# Designing a minibinder against an Acinetobacter hydrolase-fold protein

This site on an Acinetobacter alpha/beta hydrolase-fold protein mixes aromatic and aliphatic side chains with scattered charges across helices, strands and loops. A binder has to cover the greasy surface without burying polar groups that lack partners. Here a 70-residue minibinder is the starting point, and each mutant is made from the working design, the best one so far. All structures and changes in binding are predictions, not measurements.

Target sequence: MPFATAFRSLDYTPADLLTGKPAQDPRNPERMSGGSADFRNVILKDIAPWVEQNVKLDAQKRALWGHSYGGLFVLDSLLDGRYFRHFFAASPSLSWADERMMQKIRAVKLVKEPQKHLWLMEGDLLTHTGTQQSANFDANGINKNREILSIFDQQGIESKFLIYPNLKHGEVFKASLLDVLLNKLY

Starting binder: MALVYLKLDPESILKVLGYSSEEIERISEKAAGKDKVVLPNLKNLDLKVFVRRRGNRIEIVVVAPEKKKS

This is the structural model for those sequences.
Amino acid sequence: MPFATAFRSLDYTPADLLTGKPAQDPRNPERMSGGSADFRNVILKDIAPWVEQNVKLDAQKRALWGHSYGGLFVLDSLLDGRYFRHFFAASPSLSWADERMMQKIRAVKLVKEPQKHLWLMEGDLLTHTGTQQSANFDANGINKNREILSIFDQQGIESKFLIYPNLKHGEVFKASLLDVLLNKLY
Amino acid sequence: MALVYLKLDPESILKVLGYSSEEIERISEKAAGKDKVVLPNLKNLDLKVFVRRRGNRIEIVVVAPEKKKS
Repeated sequence: MPFATAFRSLDYTPADLLTGKPAQDPRNPERMSGGSADFRNVILKDIAPWVEQNVKLDAQKRALWGHSYGGLFVLDSLLDGRYFRHFFAASPSLSWADERMMQKIRAVKLVKEPQKHLWLMEGDLLTHTGTQQSANFDANGINKNREILSIFDQQGIESKFLIYPNLKHGEVFKASLLDVLLNKLY
Repeated sequence: MALVYLKLDPESILKVLGYSSEEIERISEKAAGKDKVVLPNLKNLDLKVFVRRRGNRIEIVVVAPEKKKS
């Protein structure tokens, strides 16, 4: 396989809050989870320097986009506060691991500087599979995103929320990525 | 303007950017042992795409150039 997807559970998700260590992914027991800190270190110490040797980056424009588990990594990286200034979390998997990401966000106290920017980006339809509930509005997912906005606003993060009408979780991937690349970096 | 983009699903991202499965395969093979691969932009946007192998992972970063002034 030219591109391995098996590592997204490990690399994108925050560590167990009690142990601070990776553990079996409760959603996908055949995979590990909770390695986001290690992956972020690879980005900051290896990948980013490699990219910067080849292009000049504007330090105020370094952005991170992620969808689903990748959205958890975006939020976790915002809490970390290093390197990136713009965060695009698309349909983050907020229910994952008994809402671990929400627990982290509720407990955080962020430093005010440097200024960070967040776009939360979500579809308004439930993520049901094999059913006919296409008309069901995902109020619970929307409400969790609004709670994140409220917490981060109180802590000085410039946060915005975009709801894509009539899109499900998976459809937010393409819509949000194109929106970021075409509209939100300028 | 620069985008540092993180991912574990580079095939899905390259498909969104408009690359075919065959092109994605060639990009992955070309990226083995290379520091970067430059890809055509989406609808005339110049996007620089950096693809690098790290063990069993392939990592991709997309960098958008500064917006051109009219």

1. L14N changes a leucine in the binder's first helix that has no consistent target partner. Predicted binding is about the same, and the mutation is not kept. The asparagine finds no partner either, which probably explains the tolerance.

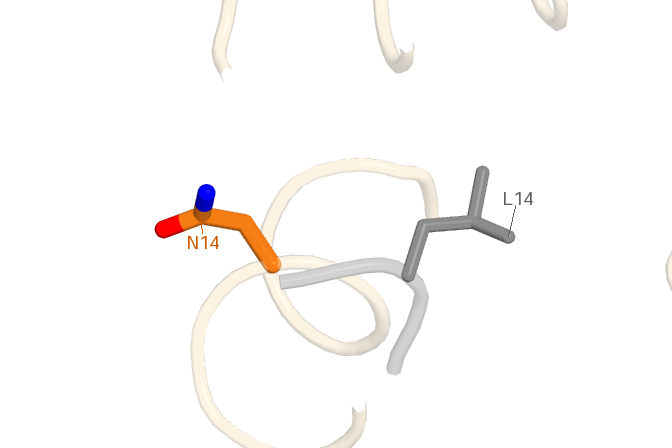
L14N, with the old binder laid onto the new pose and no target residue near enough to draw; close-ups show old side chains in gray, new ones in orange and target residues in blue. In every panel, a dashed line is a polar contact in that particular model; the text counts only contacts that most of the models share.

2. Y5A trims a first-strand tyrosine that grazes target A63 and W65, while V37L enlarges a second-strand valine with no regular contact. The mutant is predicted to bind better and becomes the working design. A5 lightly touches target W65 and L177, and L37 brushes target W50, which binder K36 now also meets. Less bulk may help the first strand settle, but either mutation could be responsible.

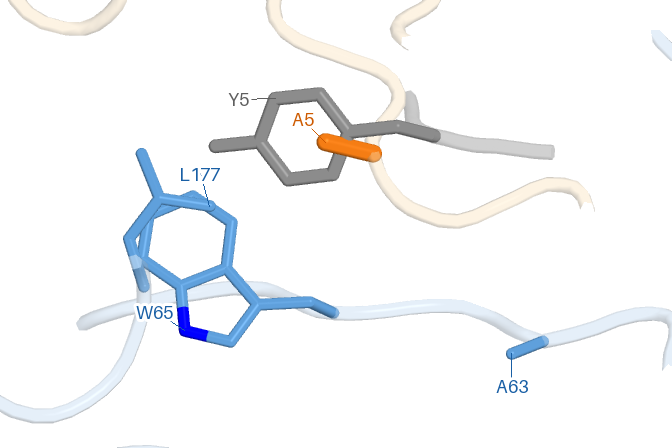
Y5A beside target A63, W65 and L177.

3. R57E reverses a fourth-strand charge, where arginine lies against target F7 and forms a salt bridge with target D11. By the model, this mutant is less likely to bind, so arginine stays. Glutamate pairs with target R8 instead, apparently a poor exchange for the original bridge and aromatic contact.

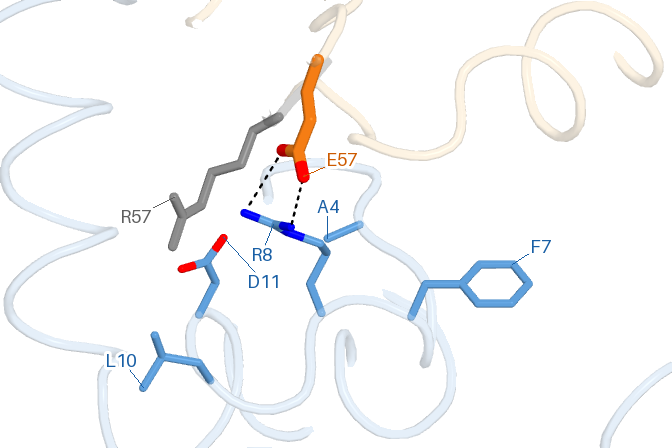
R57E with target F7, R8 and D11.

4. L8S alters the loop after the first strand, where leucine contacts target F7, D11, Y12 and F39 and makes a backbone hydrogen bond to Y12. The design is predicted to bind better, and serine is carried forward. It only skims target T5, A6, R8 and Y12, but binder A2 gains a backbone hydrogen bond with target K61. Perhaps a smaller loop residue lets the strand seat better at its far end.

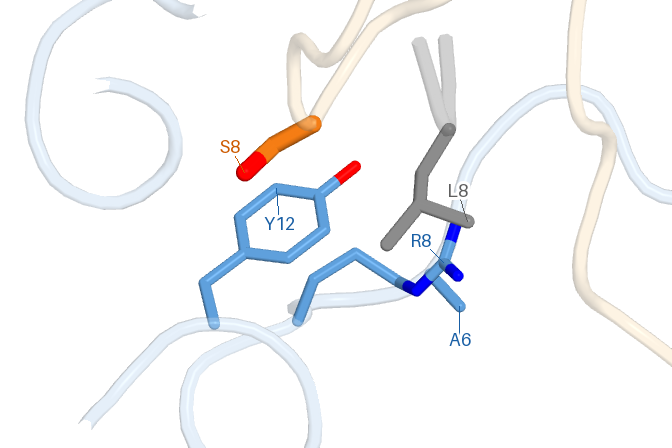
L8S near target A6, R8 and Y12, with the old binder laid onto the new pose.

5. F50I removes a third-strand ring that rests against target W50, V51, N54 and V55. The model finds binding about as likely, and phenylalanine stays. Isoleucine retains only target W50, but the binder repositions and its M1 gains backbone hydrogen bonds with target K56 and D58, possibly compensating.

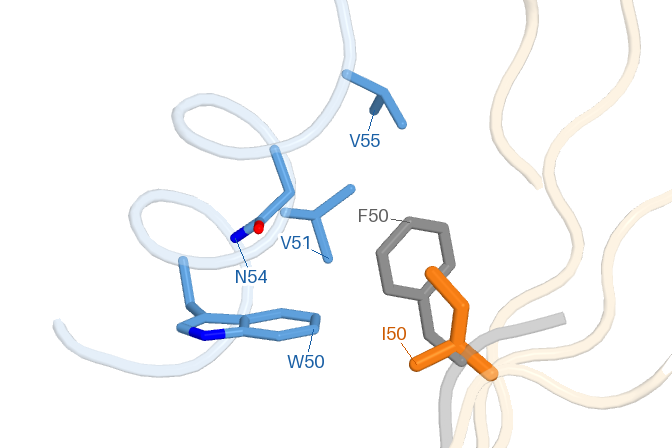
F50I with target W50, V51, N54 and V55.

6. I13E puts a charge where the first helix meets target W65, F173 and L177, and A32K replaces a second-helix alanine with no lasting contact. The pair is predicted to bind far worse and is dropped. E13 keeps only target F173, and K32 finds no partner. Placing a carboxylate in a hydrophobic patch is the likely cost, though the mutations are not tested separately.

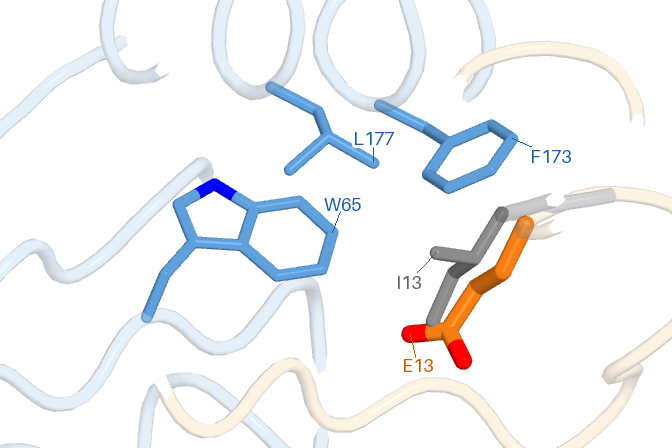
I13E with target W65, F173 and L177.

7. L6Y enlarges a first-strand leucine that sits among target Y12, F39 and F73 and makes backbone hydrogen bonds with target W65 and H67. With it, L37R replaces the leucine brushing target W50. Binding is less likely, by the model, and both leucines stay. Y6 contacts target Y12, F39, I43 and L64 but loses F73 and the H67 bond, while R37 has no stable contact. The ring may disturb strand pairing, although the arginine could also contribute.

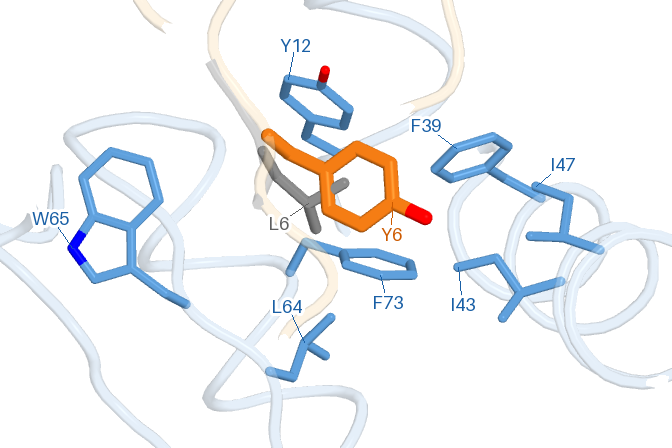
L6Y among target Y12, F39, I43, L64, W65 and F73.

8. L6V shortens that same leucine in the pocket of target Y12, F39 and F73. This mutant is predicted to bind worse and is set aside. Valine keeps both backbone bonds and touches target Y12, G70 and F73, but no longer F39. Strand pairing alone seems insufficient without a side chain that fills the pocket.

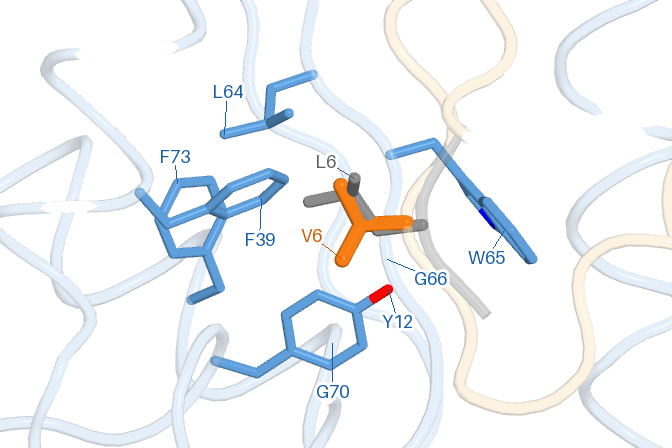
L6V among target Y12, F39, G70 and F73.

9. F50V puts a small branched residue in place of the ring against target W50, V51, N54 and V55. Predicted binding hardly moves, and the working design stands. Valine holds only target W50, but the binder resettles with its L3 against target V51 and L57. As with isoleucine, new contacts elsewhere may offset the loss.

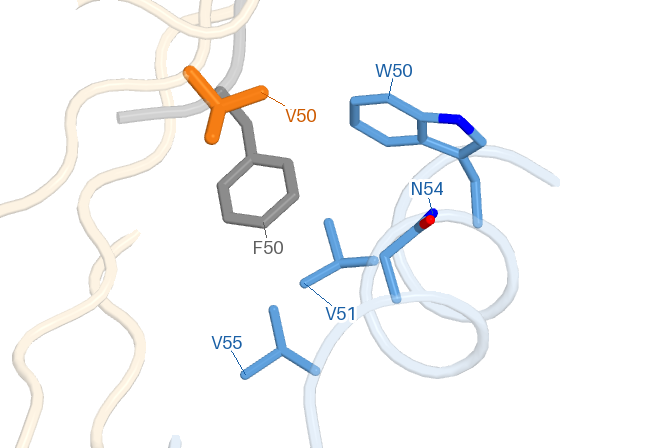
F50V with target W50, V51, N54 and V55.

10. V4R changes a first-strand valine that touches target L64 and F84 and pairs with the backbone of A63 and W65. I58W enlarges a fourth-strand residue lying against target F3. Together they make binding less likely, by the model, and neither is kept. R4 preserves the pairing but trades target F84 for I43, while W58 still meets target F3. A charge in greasy surroundings is a plausible cause, but so is the tryptophan's bulk.

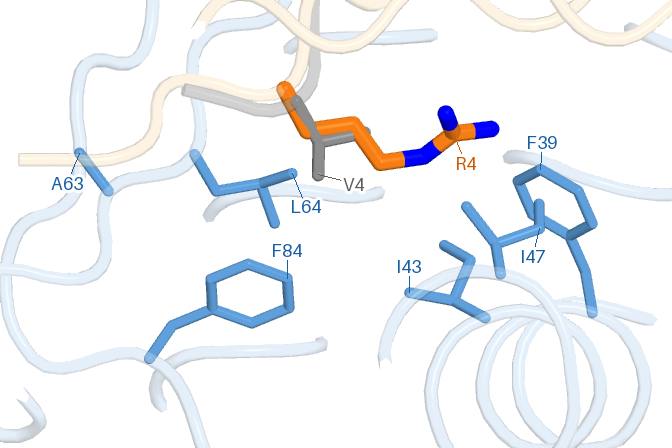
V4R with target I43, A63, L64 and F84.

11. K7I replaces a first-strand lysine that leans on target F173. The mutant is predicted to bind better and becomes the working design. I7 contacts target Y12, F39, L64, W65, G70 and F73, with a backbone hydrogen bond to W65. The strand has slipped by one residue: binder L3 and A5 now pair with the target backbone, and binder L6 turns toward target W65 and L177. The gain probably comes from having isoleucine in the pocket while leucine covers the neighbouring hydrophobic surface.

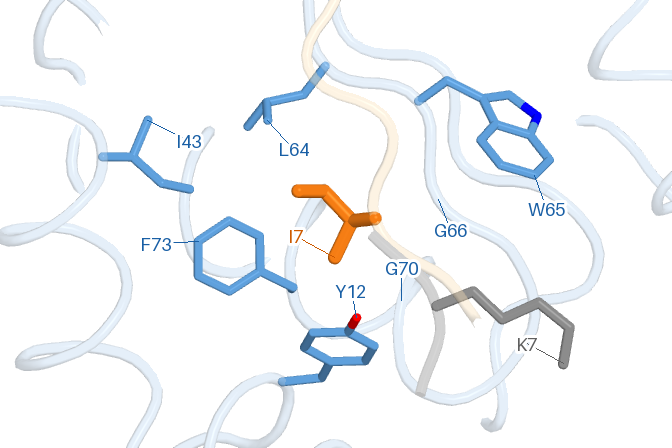
K7I among target Y12, L64, W65, G70 and F73, with the old binder laid onto the new pose.

12. A2S adds a hydroxyl at the start of the first strand, where alanine touches target K61. The mutant is about as likely to bind, by the model, and is not adopted. Serine grazes target K61 and L185, suggesting that this peripheral side chain contributes little.

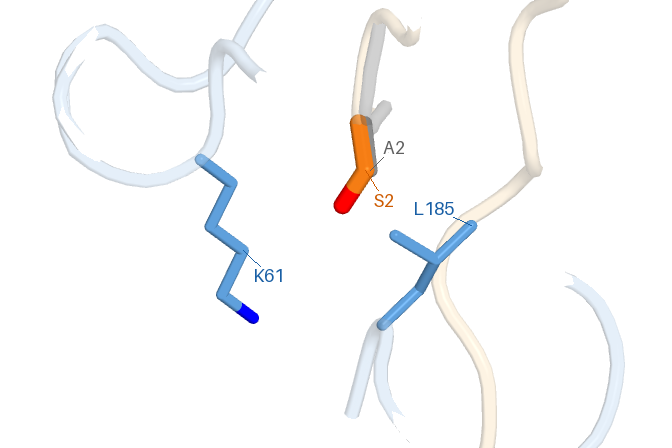
A2S beside target K61 and L185.

13. N56Q lengthens a binder loop residue that rests on target F7. Predicted binding is essentially unchanged, so asparagine remains. Glutamine meets the same ring, and the two amides presumably do the same job.

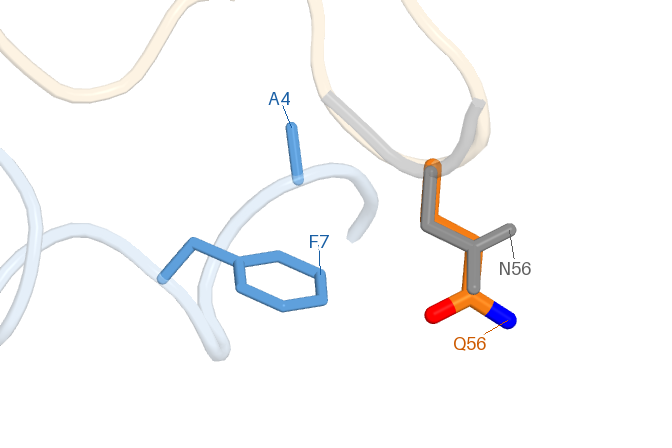
N56Q beside target A4 and F7.

14. L3F changes a first-strand leucine that contacts target V51 and L57 and pairs with the backbone of K61 and A63. L37F enlarges the residue skimming target W50. The mutant is predicted to bind about equally well, and neither mutation is retained. F3 adds target A48, Y83 and F84, while F37 still only skims target W50. Binder V61 loses target V51, so packing may be redistributed more than improved.

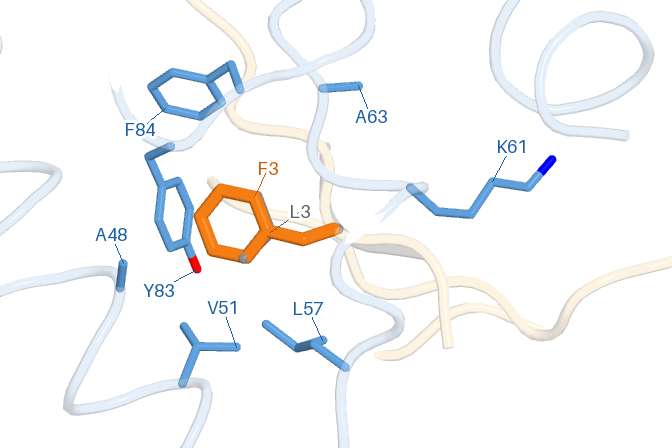
L3F among target A48, V51, L57, Y83 and F84.

15. S12G and L14N both alter the first helix, where serine lies against target F173 and leucine now grazes target F3. By the model, this mutant is far less likely to bind, and it is discarded. G12 scarcely reaches target F173, N14 has no regular partner, and binder S28 loses target F3. Since L14N alone is neutral in the starting design, suspicion falls on glycine loosening the helix, though the two may act together in this background.

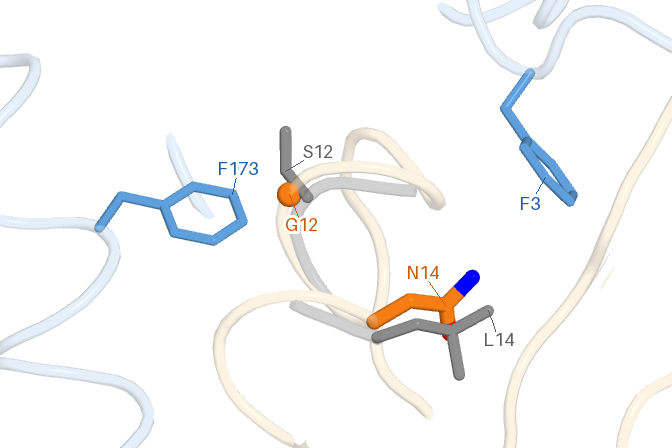
S12G and L14N with target F3 and F173.

16. L17A trims a first-helix leucine in light contact with target L181. R52G removes a third-strand arginine that forms a salt bridge with target D46 and lies along I47 and W50. The mutant is predicted to bind worse and is not kept. A17 loses its contact, and G52 only brushes target I47. The missing bridge and a floppier strand could explain this, but L17A may share the cost.

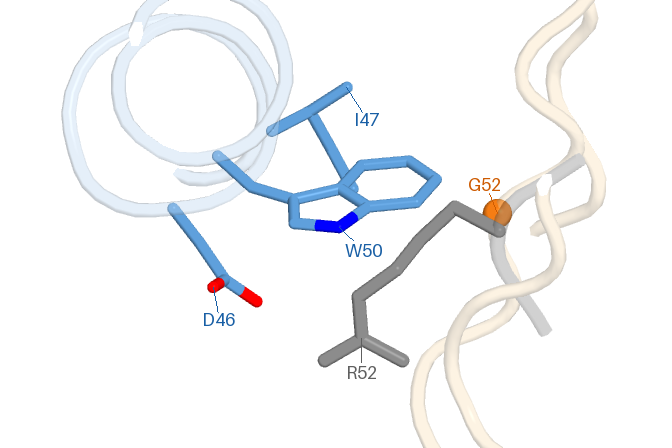
R52G with target D46, I47 and W50.

17. A2G removes the methyl group touching target K61, and V63I extends a fourth-strand valine against target V55 and L57. Predicted binding stays about level, leaving the working design in place. G2 lightly contacts target L57, K61 and Y186, while I63 exchanges target V55 for V51. Both positions seem to accommodate small changes.

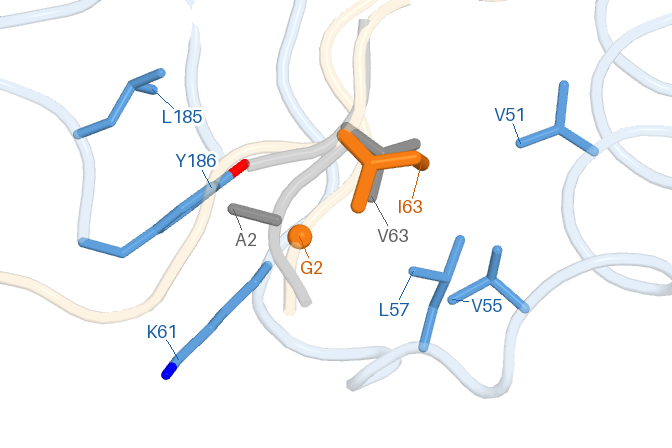
V63I and A2G with target V51, V55, L57, K61 and Y186.

The best design overall is mutant 11, carrying Y5A, K7I, L8S and V37L. It is predicted to bind far better than the start, and its interface is modelled with confidence.

Final binder: MALVALISDPESILKVLGYSSEEIERISEKAAGKDKLVLPNLKNLDLKVFVRRRGNRIEIVVVAPEKKKS

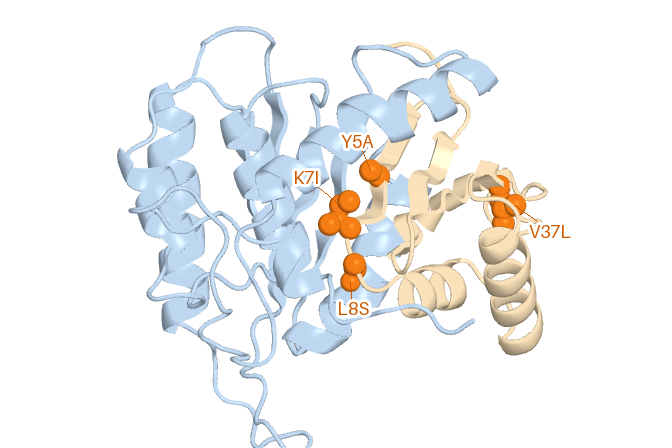
The final complex, with the target pale blue, the binder pale orange and side chains that differ from the start as orange spheres.

The predictions favor a binder whose first strand pairs with the target backbone at K61, A63 and W65 and places an aliphatic side chain among target Y12, F39 and F73. Binder I7 fills that pocket in the final design. In the earlier register, binder L6 is preferred there over valine, and possibly over tyrosine. Serine is favored over leucine at binder position 8, and alanine at 5 is favored in combination with leucine at 37.

Around this strand, the favored design sets binder S12 and the hydrophobic L6, I13 and V16 against the patch of target W65, F173 and L177, while binder R52 and R57 form salt bridges with target D46 and D11. Binder positions 2, 50 and 56 tolerate the substitutions tried. The predictions argue against reversing the charge at binder position 57. Less certainly, because the evidence comes from paired mutations, they also argue against charges facing hydrophobic patches and glycine at binder positions 12 and 52.